A phenylalanine on a helix is the most distinctive feature of this site: a greasy aromatic ring in a neighbourhood crowded with charge. The target is a putative addiction module antidote protein from bacteria, and the sequence used may be only one domain of it. The binder is a nanobody, numbered here sequentially along its chain. Every verdict in this section on how well a design binds is a computed prediction; the structures are likewise modelled, and nothing has been measured.

Target sequence: MTTHDDVAEHLRTPEEMAAYLEACLEEADGDAAFVAKALGDIARAKGMSQVARDAGLSRESLYKALSGERVPGFDTILRVTKALGLRLHAQAAAMAQPGSTPDTQDGSPHEHD

Starting nanobody: QVQLQESGGGLVQAGGSLRLSCAASGRDTDFRRMGWFRQAPGKEREFVAAVRWSGSRTYYADSVKGRFTISRDNAKNTVFLQMNSLKPEDTAVYYCAGSNLPFGPRSPSSYSYWGKGTQVTVSS

Backbone model:
Amino acid sequence: MTTHDDVAEHLRTPEEMAAYLEACLEEADGDAAFVAKALGDIARAKGMSQVARDAGLSRESLYKALSGERVPGFDTILRVTKALGLRLHAQAAAMAQPGSTPDTQDGSPHEHD
Amino acid sequence: QVQLQESGGGLVQAGGSLRLSCAASGRDTDFRRMGWFRQAPGKEREFVAAVRWSGSRTYYADSVKGRFTISRDNAKNTVFLQMNSLKPEDTAVYYCAGSNLPFGPRSPSSYSYWGKGTQVTVSS
Repeated sequence: MTTHDDVAEHLRTPEEMAAYLEACLEEADGDAAFVAKALGDIARAKGMSQVARDAGLSRESLYKALSGERVPGFDTILRVTKALGLRLHAQAAAMAQPGSTPDTQDGSPHEHD
Repeated sequence: QVQLQESGGGLVQAGGSLRLSCAASGRDTDFRRMGWFRQAPGKEREFVAAVRWSGSRTYYADSVKGRFTISRDNAKNTVFLQMNSLKPEDTAVYYCAGSNLPFGPRSPSSYSYWGKGTQVTVSS
């Protein structure tokens, strides 16, 4: 057997699915279609038919929304995220310390991967 | 099965230019990202450039920024590397690589599909 599915190797557990989405959000740099395609990867790993049912969408609508060819509505993203068994939460991009000047958090010199 | 085939390598004088091409063929050739890596004798394979399917975002190693340009023709499943202002230190085997992962554009481990490589030799 010679077929290799790199995406499937990252999507074996709910924890891996959440980490996958987090990595994609970091890489997206504001590209919503990119994020939608990442959600599509997760949906395929869980089963498109089941995800569509849980999200209240037809399979065709789910496919189109997560194809990466267009930007889906945010209500669709929320439905799909819930159907995938994922919860969204927010974290501040820069963390201020009491009594400190917080200018180093954005100064990360960091990999371009 | 996916196959990547590089072309366009050769011998060129310092300051010259080459254009590398990499054609992807086979089933499931719609990669999320394609890139170029290079390996000189006795050195680790290093990242050169990559281009993303969505948004046309590109990534370059610092050593090649401003001199190399990566592009992709989605209709032909082909990626190109235009290499200008070549230097002797650019001498290496250049590998085309493909990935279905949406992250890790600079890491060789994030790419599962590799061409056989094409030699680029820059004489001083």

The phenylalanine is F34 of the target. K37, A38 and D41 follow it on the same helix, while E26, E27, D29 and D31 make the stretch just before it strongly acidic. The starting design has no confident modelled pose, so its own contacts cannot be described. Each design below alters the running best by a single change.

### G104Y, in CDR3

Against the running best, the G104Y variant is predicted to lose on affinity. Neither G104 nor Y104 has a reliably modelled position, so the contacts do not explain the result. A large ring in place of a glycine may simply restrict the loop. The starting design remains the running best.

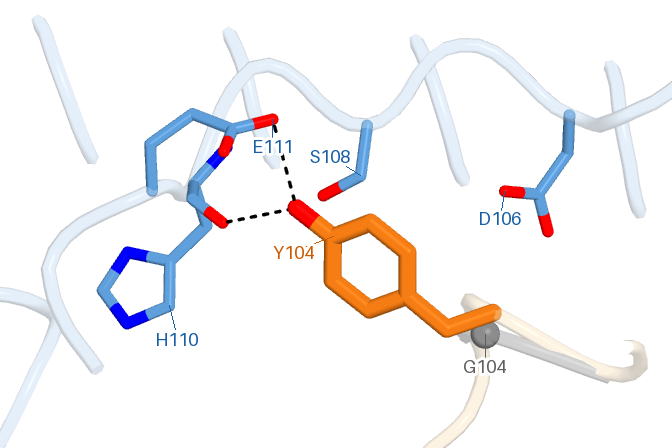
Close-up of G104Y, with the old side chain in gray, the new one in orange and target residues D106, S108, H110 and E111 in blue. In every panel, a dashed line is a polar contact in that particular model; the text follows the consensus of the predictions, so the two can differ.

### Y59H, in CDR2

Y59H in the binder, when compared with the running best, produces tighter predicted binding. The pose of Y59 is uncertain, whereas H59 lies at the edge of the target's E27, in slight contact. A smaller, more polar ring plausibly suits an acidic neighbour better, though so light a touch is thin evidence. Y59H is carried forward.

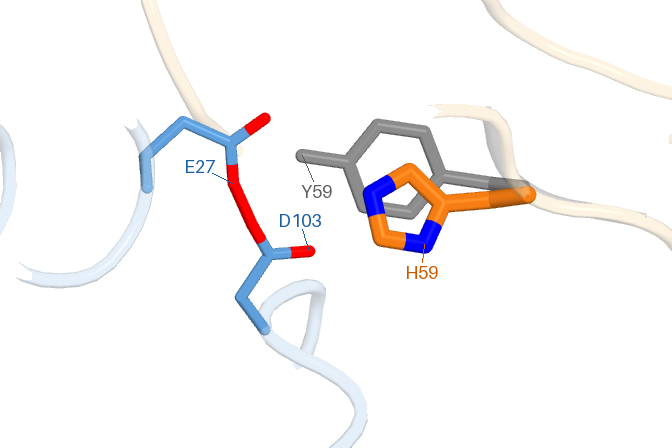
Close-up of Y59H beside target residues E27 and D103.

### L101R, in CDR3

With L101R, this binder is expected to grip the target worse. L101 rests against V7 and H10 of the target; for R101 no dependable pose emerges. The likely cost is the exchange of a nonpolar side chain for a charged one next to V7. The change is dropped.

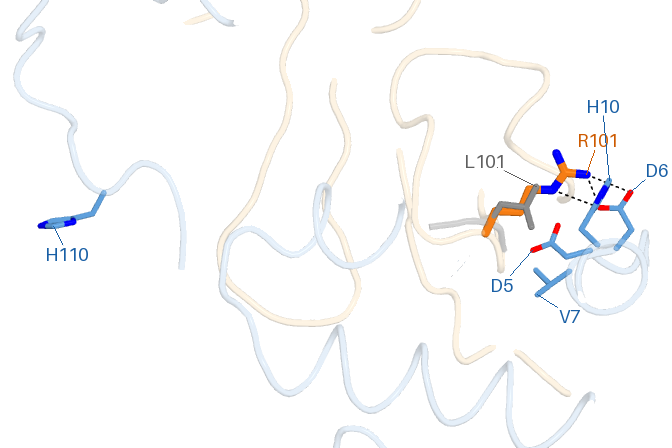
Close-up of L101R with target residues D5, D6, V7, H10 and H110.

### S112Q, in CDR3

The verdict on S112Q is reduced binding, as predicted. S112 makes only marginal contact with the target's D5, and Q112 cannot be placed with confidence. Both side chains are polar, so the greater bulk of glutamine is the more plausible difficulty. S112 stays.

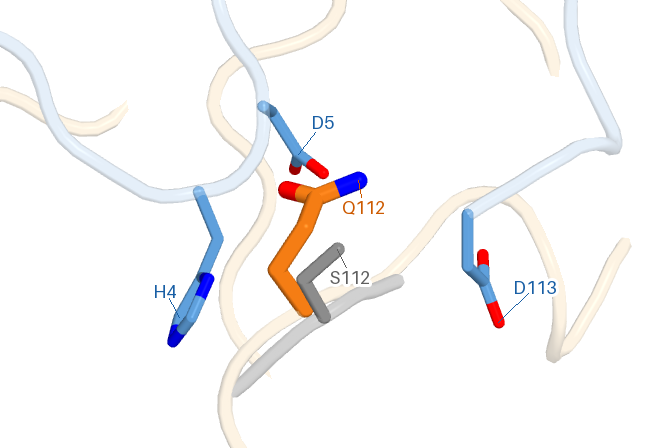
Close-up of S112Q with target residues H4, D5 and D113.

### F103L, in CDR3

Against the running best, the F103L variant is predicted to lose on affinity, and by a large margin. F103 sits on the target's helical surface, against Y20, A23 and C24. L103 is also nonpolar, but its pose is not reliable. What leucine lacks is the flat aromatic ring, which probably matters beside Y20. F103 is retained.

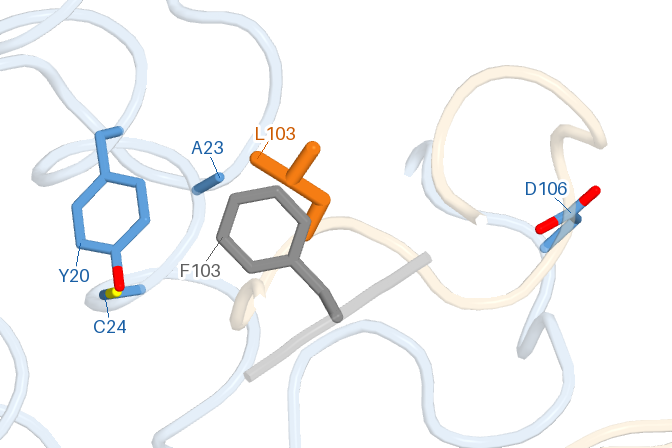
Close-up of F103L with target residues Y20, A23, C24 and D106.

### Y113L, in CDR3

Y113L in the binder, when compared with the running best, produces looser predicted binding. Y113 lies lightly along the target's N-terminal stretch, at T3, H4 and D5, and L113 has no trustworthy pose there. Leucine gives up both the ring and the hydroxyl, a probable loss beside such polar residues. The running best is unchanged.

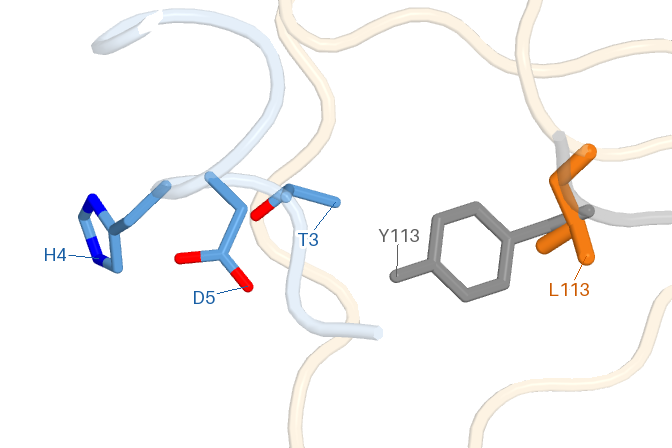
Close-up of Y113L with target residues T3, H4 and D5.

### W53V, in CDR2

With W53V, this binder is predicted to grip the target about the same. W53 covers K37 and G68 of the target, while V53 keeps no lasting contact. The pose also shifts, and two interactions elsewhere disappear: the salt bridge from the binder's D30 to K37 and the hydrogen bond from the backbone of G55 to D31. These losses, with no new contacts to offset them, leave the predicted tie unexplained. With no gain, W53 stays.

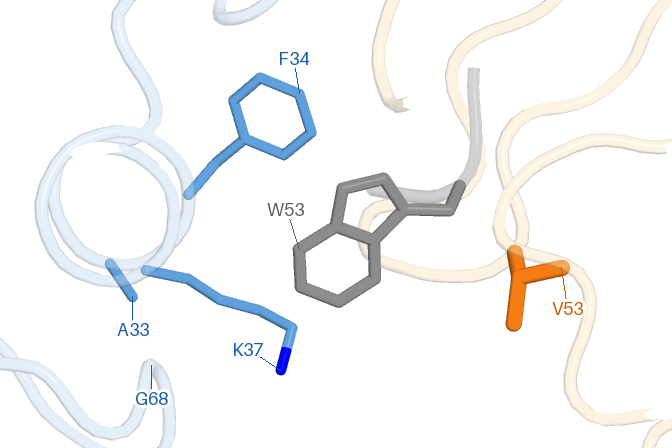
Close-up of W53V with target residues A33, F34, K37 and G68.

### R32Y, in CDR1

The verdict on R32Y is improved binding, as predicted. R32 forms a salt bridge with the target's D41 but also lies near two like charges, K37 and R44. Y32 settles against F34, K37, A38 and D41, and its side chain hydrogen-bonds to D41 and to the backbone of K37 and A38. The pose shifts as well: P105 of the binder reaches E27, while F103 leaves C24. An uncharged aromatic side chain that still offers a hydroxyl probably fits this mixed surface better. The new running best carries Y59H and R32Y.

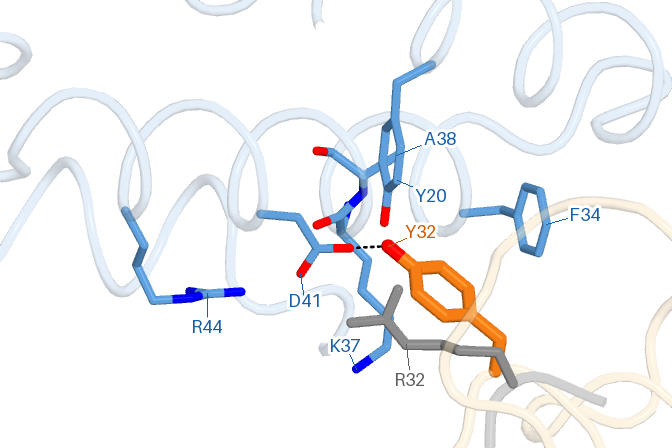
Close-up of R32Y with target residues Y20, F34, K37, A38, D41 and R44.

### Y32F, in CDR1

Against the running best, the Y32F variant is predicted to lose on affinity, again by a large margin. The change removes one hydroxyl and keeps the ring. Y32 combines packing around F34 with hydrogen bonds to K37, A38 and D41; F32 cannot make those bonds through its side chain, and its pose is uncertain. The lost polar group is the likely reason. Y32 stays.

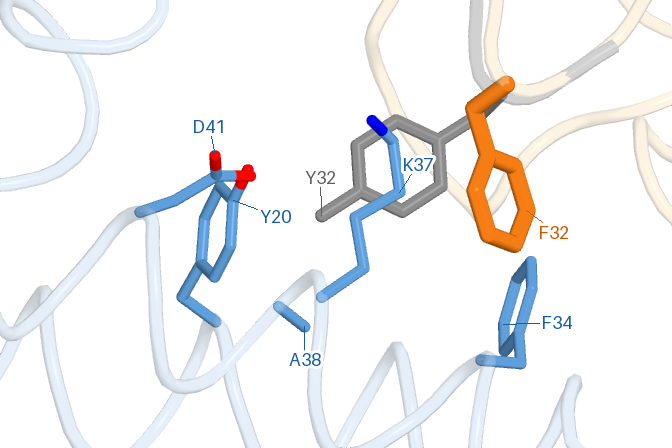
Close-up of Y32F with target residues Y20, F34, K37, A38 and D41.

### F103Y, in CDR3

F103Y in the binder, when compared with the running best, produces far looser predicted binding. F103 now packs against Y20 and A23 of the target. Y103 adds a hydroxyl to the same ring, and no confident placement results. A polar group is probably unwelcome in this nonpolar contact. F103 is kept.

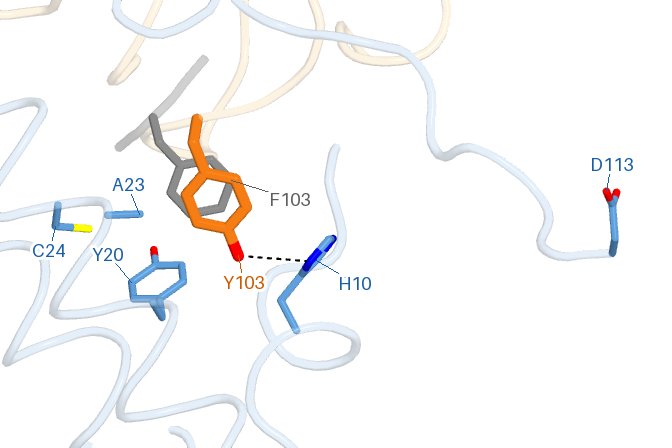
Close-up of F103Y with target residues H10, Y20, A23, C24 and D113.

### S112Y, in CDR3

With S112Y, this binder is expected to grip the target much worse. S112 grazes T3 of the target, and Y112 does little more at D6. The pose moves around it: R57 gains a salt bridge with D29 and F103 regains C24, but Y32 comes away from A38 and W53 from G68. The bulk of tyrosine may be what disturbs the fit. The change is not adopted.

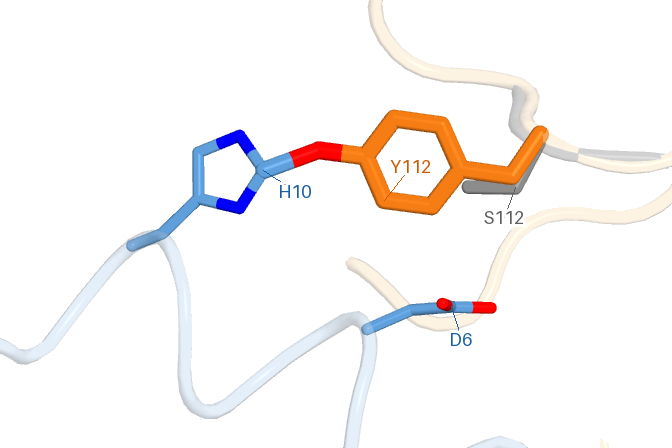
Close-up of S112Y with target residues D6 and H10.

### D30Y, in CDR1

The verdict on D30Y is strongly reduced binding, as predicted. D30 forms a salt bridge with the target's K37. Y30 has no negative charge with which to replace it, and its position is not confidently modelled. The loss of that charge pairing is the simplest explanation. D30 remains.

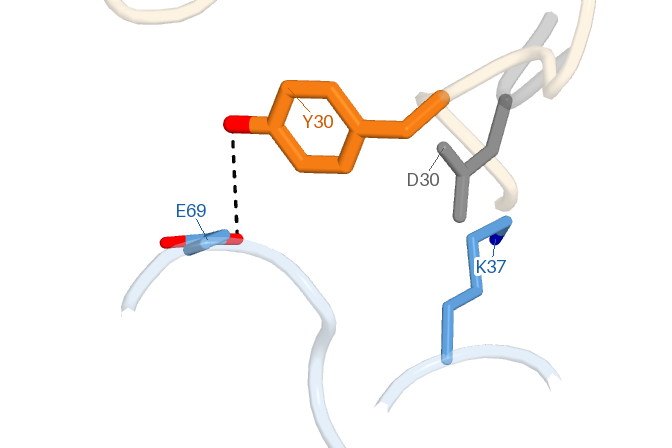
Close-up of D30Y with target residues K37 and E69.

### R52F, in CDR2

Against the running best, the R52F variant is predicted to lose on affinity. The side chain of R52 hydrogen-bonds to the backbone of E27 and A28, forms a salt bridge with D31, and lies against A28 and F34. F52 retains only the packing on F34. Elsewhere, W53 gains F34 and a side-chain hydrogen bond to the backbone of G68, and the backbone of D30 bonds to K37, while H59 and P105 lose E27. Giving up a positive charge in an acidic region probably outweighs the gains. R52 stays.

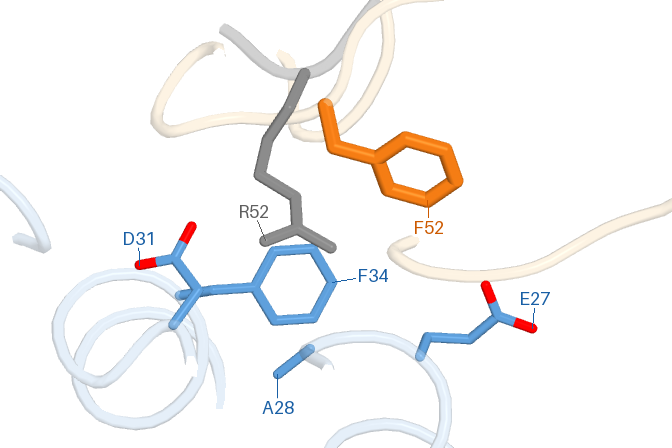
Close-up of R52F with target residues E27, A28, D31 and F34.

### D30R, in CDR1

D30R in the binder, when compared with the running best, produces far looser predicted binding. The salt bridge from D30 to K37 gives way to one from R30 to D31, along with a side-chain hydrogen bond to the backbone of G68. In the shifted pose Y32 reaches C24 but loses its bond to the backbone of K37 and its packing on D41. R52 now packs on E27 but no longer bonds to its backbone, while W53's backbone bonds to E27. Placing a positive charge where a negative one faced K37 is a plausible fault. The change is rejected.

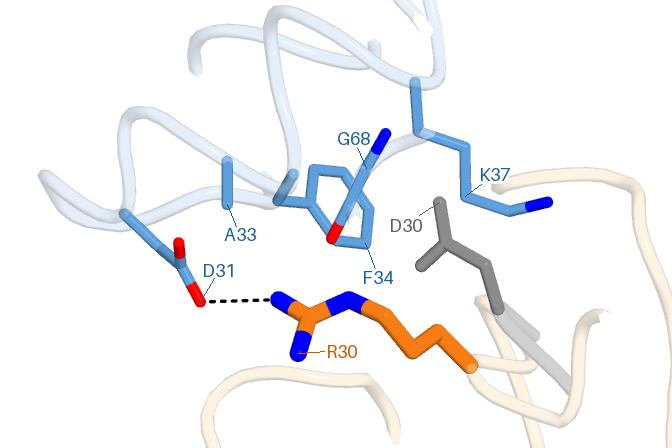
Close-up of D30R with target residues D31, A33, F34, K37 and G68.

### R57T, in CDR2

With R57T, this binder is predicted to grip the target worse. The side chain of R57 hydrogen-bonds to the backbone of E27, whereas T57 only skims A28. As the pose shifts, R52 loses its salt bridge with D31 and its contacts with A28, though it gains packing on E27; D30's backbone bonds to K37, and W53's side chain to the backbone of G68. Threonine is shorter and uncharged, a likely handicap beside so many acids. R57 is retained.

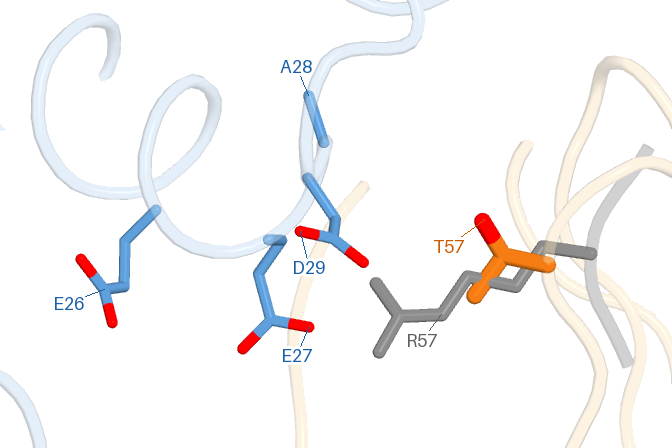
Close-up of R57T with target residues E26, E27, A28 and D29.

### W53D, in CDR2

The verdict on W53D is strongly reduced binding, as predicted. W53 again covers K37 and G68, and D53 has no dependable pose. Aspartate could in principle attract K37, but it offers no nonpolar surface, and its charge may be ill placed near the target's acids. W53 stays.

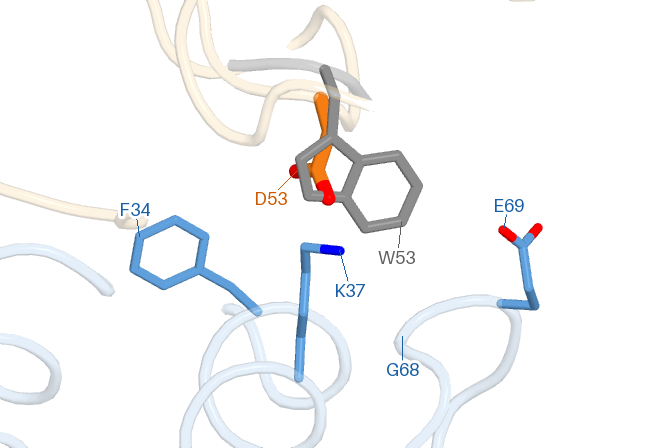
Close-up of W53D with target residues F34, K37, G68 and E69.

### H59M, in CDR2

Against the running best, the H59M variant is predicted to tie on affinity. H59 hydrogen-bonds to E27, and M59 has no stable contact. The pose shifts, with R57 exchanging its bond to the backbone of E27 for a salt bridge with D29, and W53 leaving K37. That new charge pairing may offset some of the losses. H59 is kept.

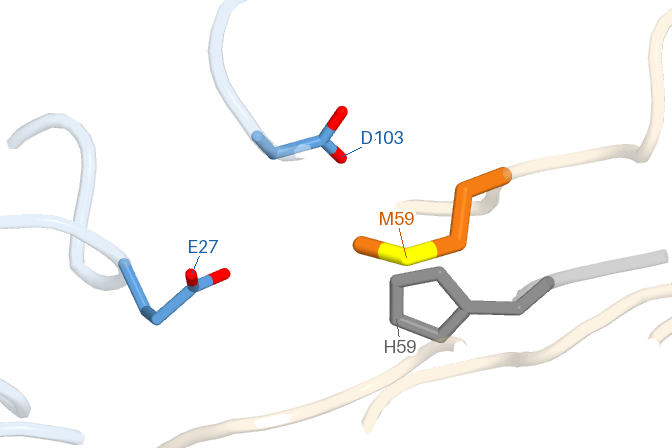
Close-up of H59M with target residues E27 and D103.

### R33F, in CDR1

R33F in the binder, when compared with the running best, produces far tighter predicted binding. R33 has no settled contact with the target, while F33 packs on E27 and F34. Around it, R52 also packs on E27, W53 reaches F34 and L101 reaches D6; only P105 retreats, from E27. An aromatic ring beside F34 probably uses the site better than an unengaged charge. R33F is carried forward.

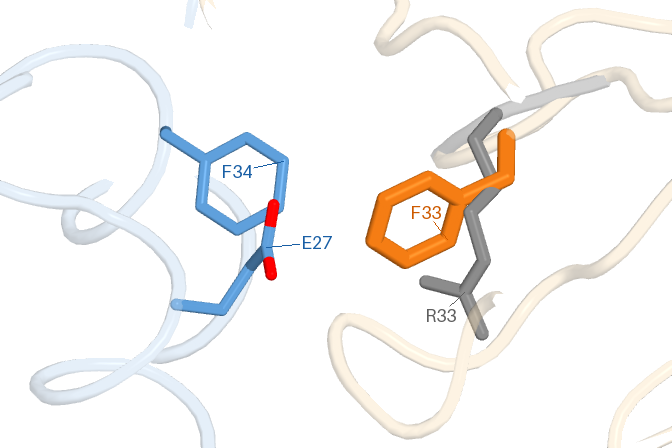
Close-up of R33F with target residues E27 and F34.

### The final design and what the target wants

The last running best is the overall best, predicted to bind far better than the start. It carries R32Y, R33F and Y59H, and its modelled interface is confident.

Final nanobody: QVQLQESGGGLVQAGGSLRLSCAASGRDTDFYFMGWFRQAPGKEREFVAAVRWSGSRTHYADSVKGRFTISRDNAKNTVFLQMNSLKPEDTAVYYCAGSNLPFGPRSPSSYSYWGKGTQVTVSS

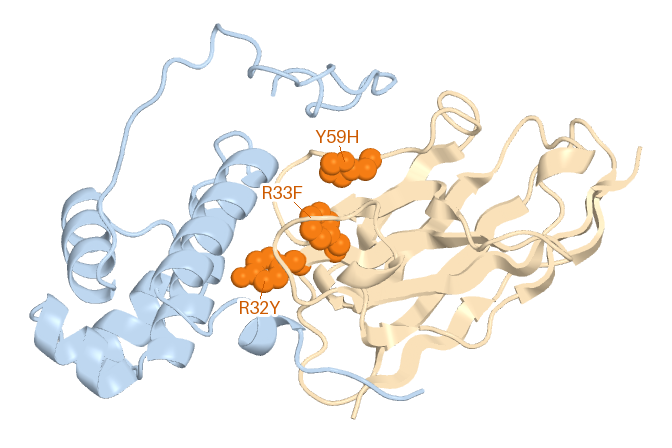
The whole final complex, with the target in pale blue, the binder in pale orange and the side chains that differ from the start as orange spheres.

The predictions favor aromatic side chains around F34 of the target. F33 and W53 both pack there. Position 32 needs a ring with a hydroxyl, since arginine and phenylalanine both fare worse than tyrosine. W53 is less strict: valine ties in an earlier background, but aspartate is heavily penalized.

Around the acidic stretch, the predictions favor arginine at 52 and 57, where phenylalanine and threonine respectively fall short. In the final model both arginines form salt bridges with E27, and R52 also pairs with D31. Position 30 favors aspartate over tyrosine or arginine, though those tests precede R33F. At 59, histidine improves on tyrosine but only equals methionine, so its hydrogen bond to E27 is not clearly essential.

In CDR3, F103 calls for a plain aromatic ring: leucine and tyrosine both cost heavily. L101 should stay nonpolar beside V7 and H10, at least in preference to arginine. S112 is best left small, since glutamine and tyrosine both lose, and in the final model it hydrogen-bonds to D6 and to the backbone of H4. Y113 is favored over leucine and G104 over tyrosine, each on a single test, the latter without a contact to explain it.

What to avoid, on these predictions, is bulk at 104 and 112, a positive charge at 30 or 101, and the loss of positive charge at 52 or 57.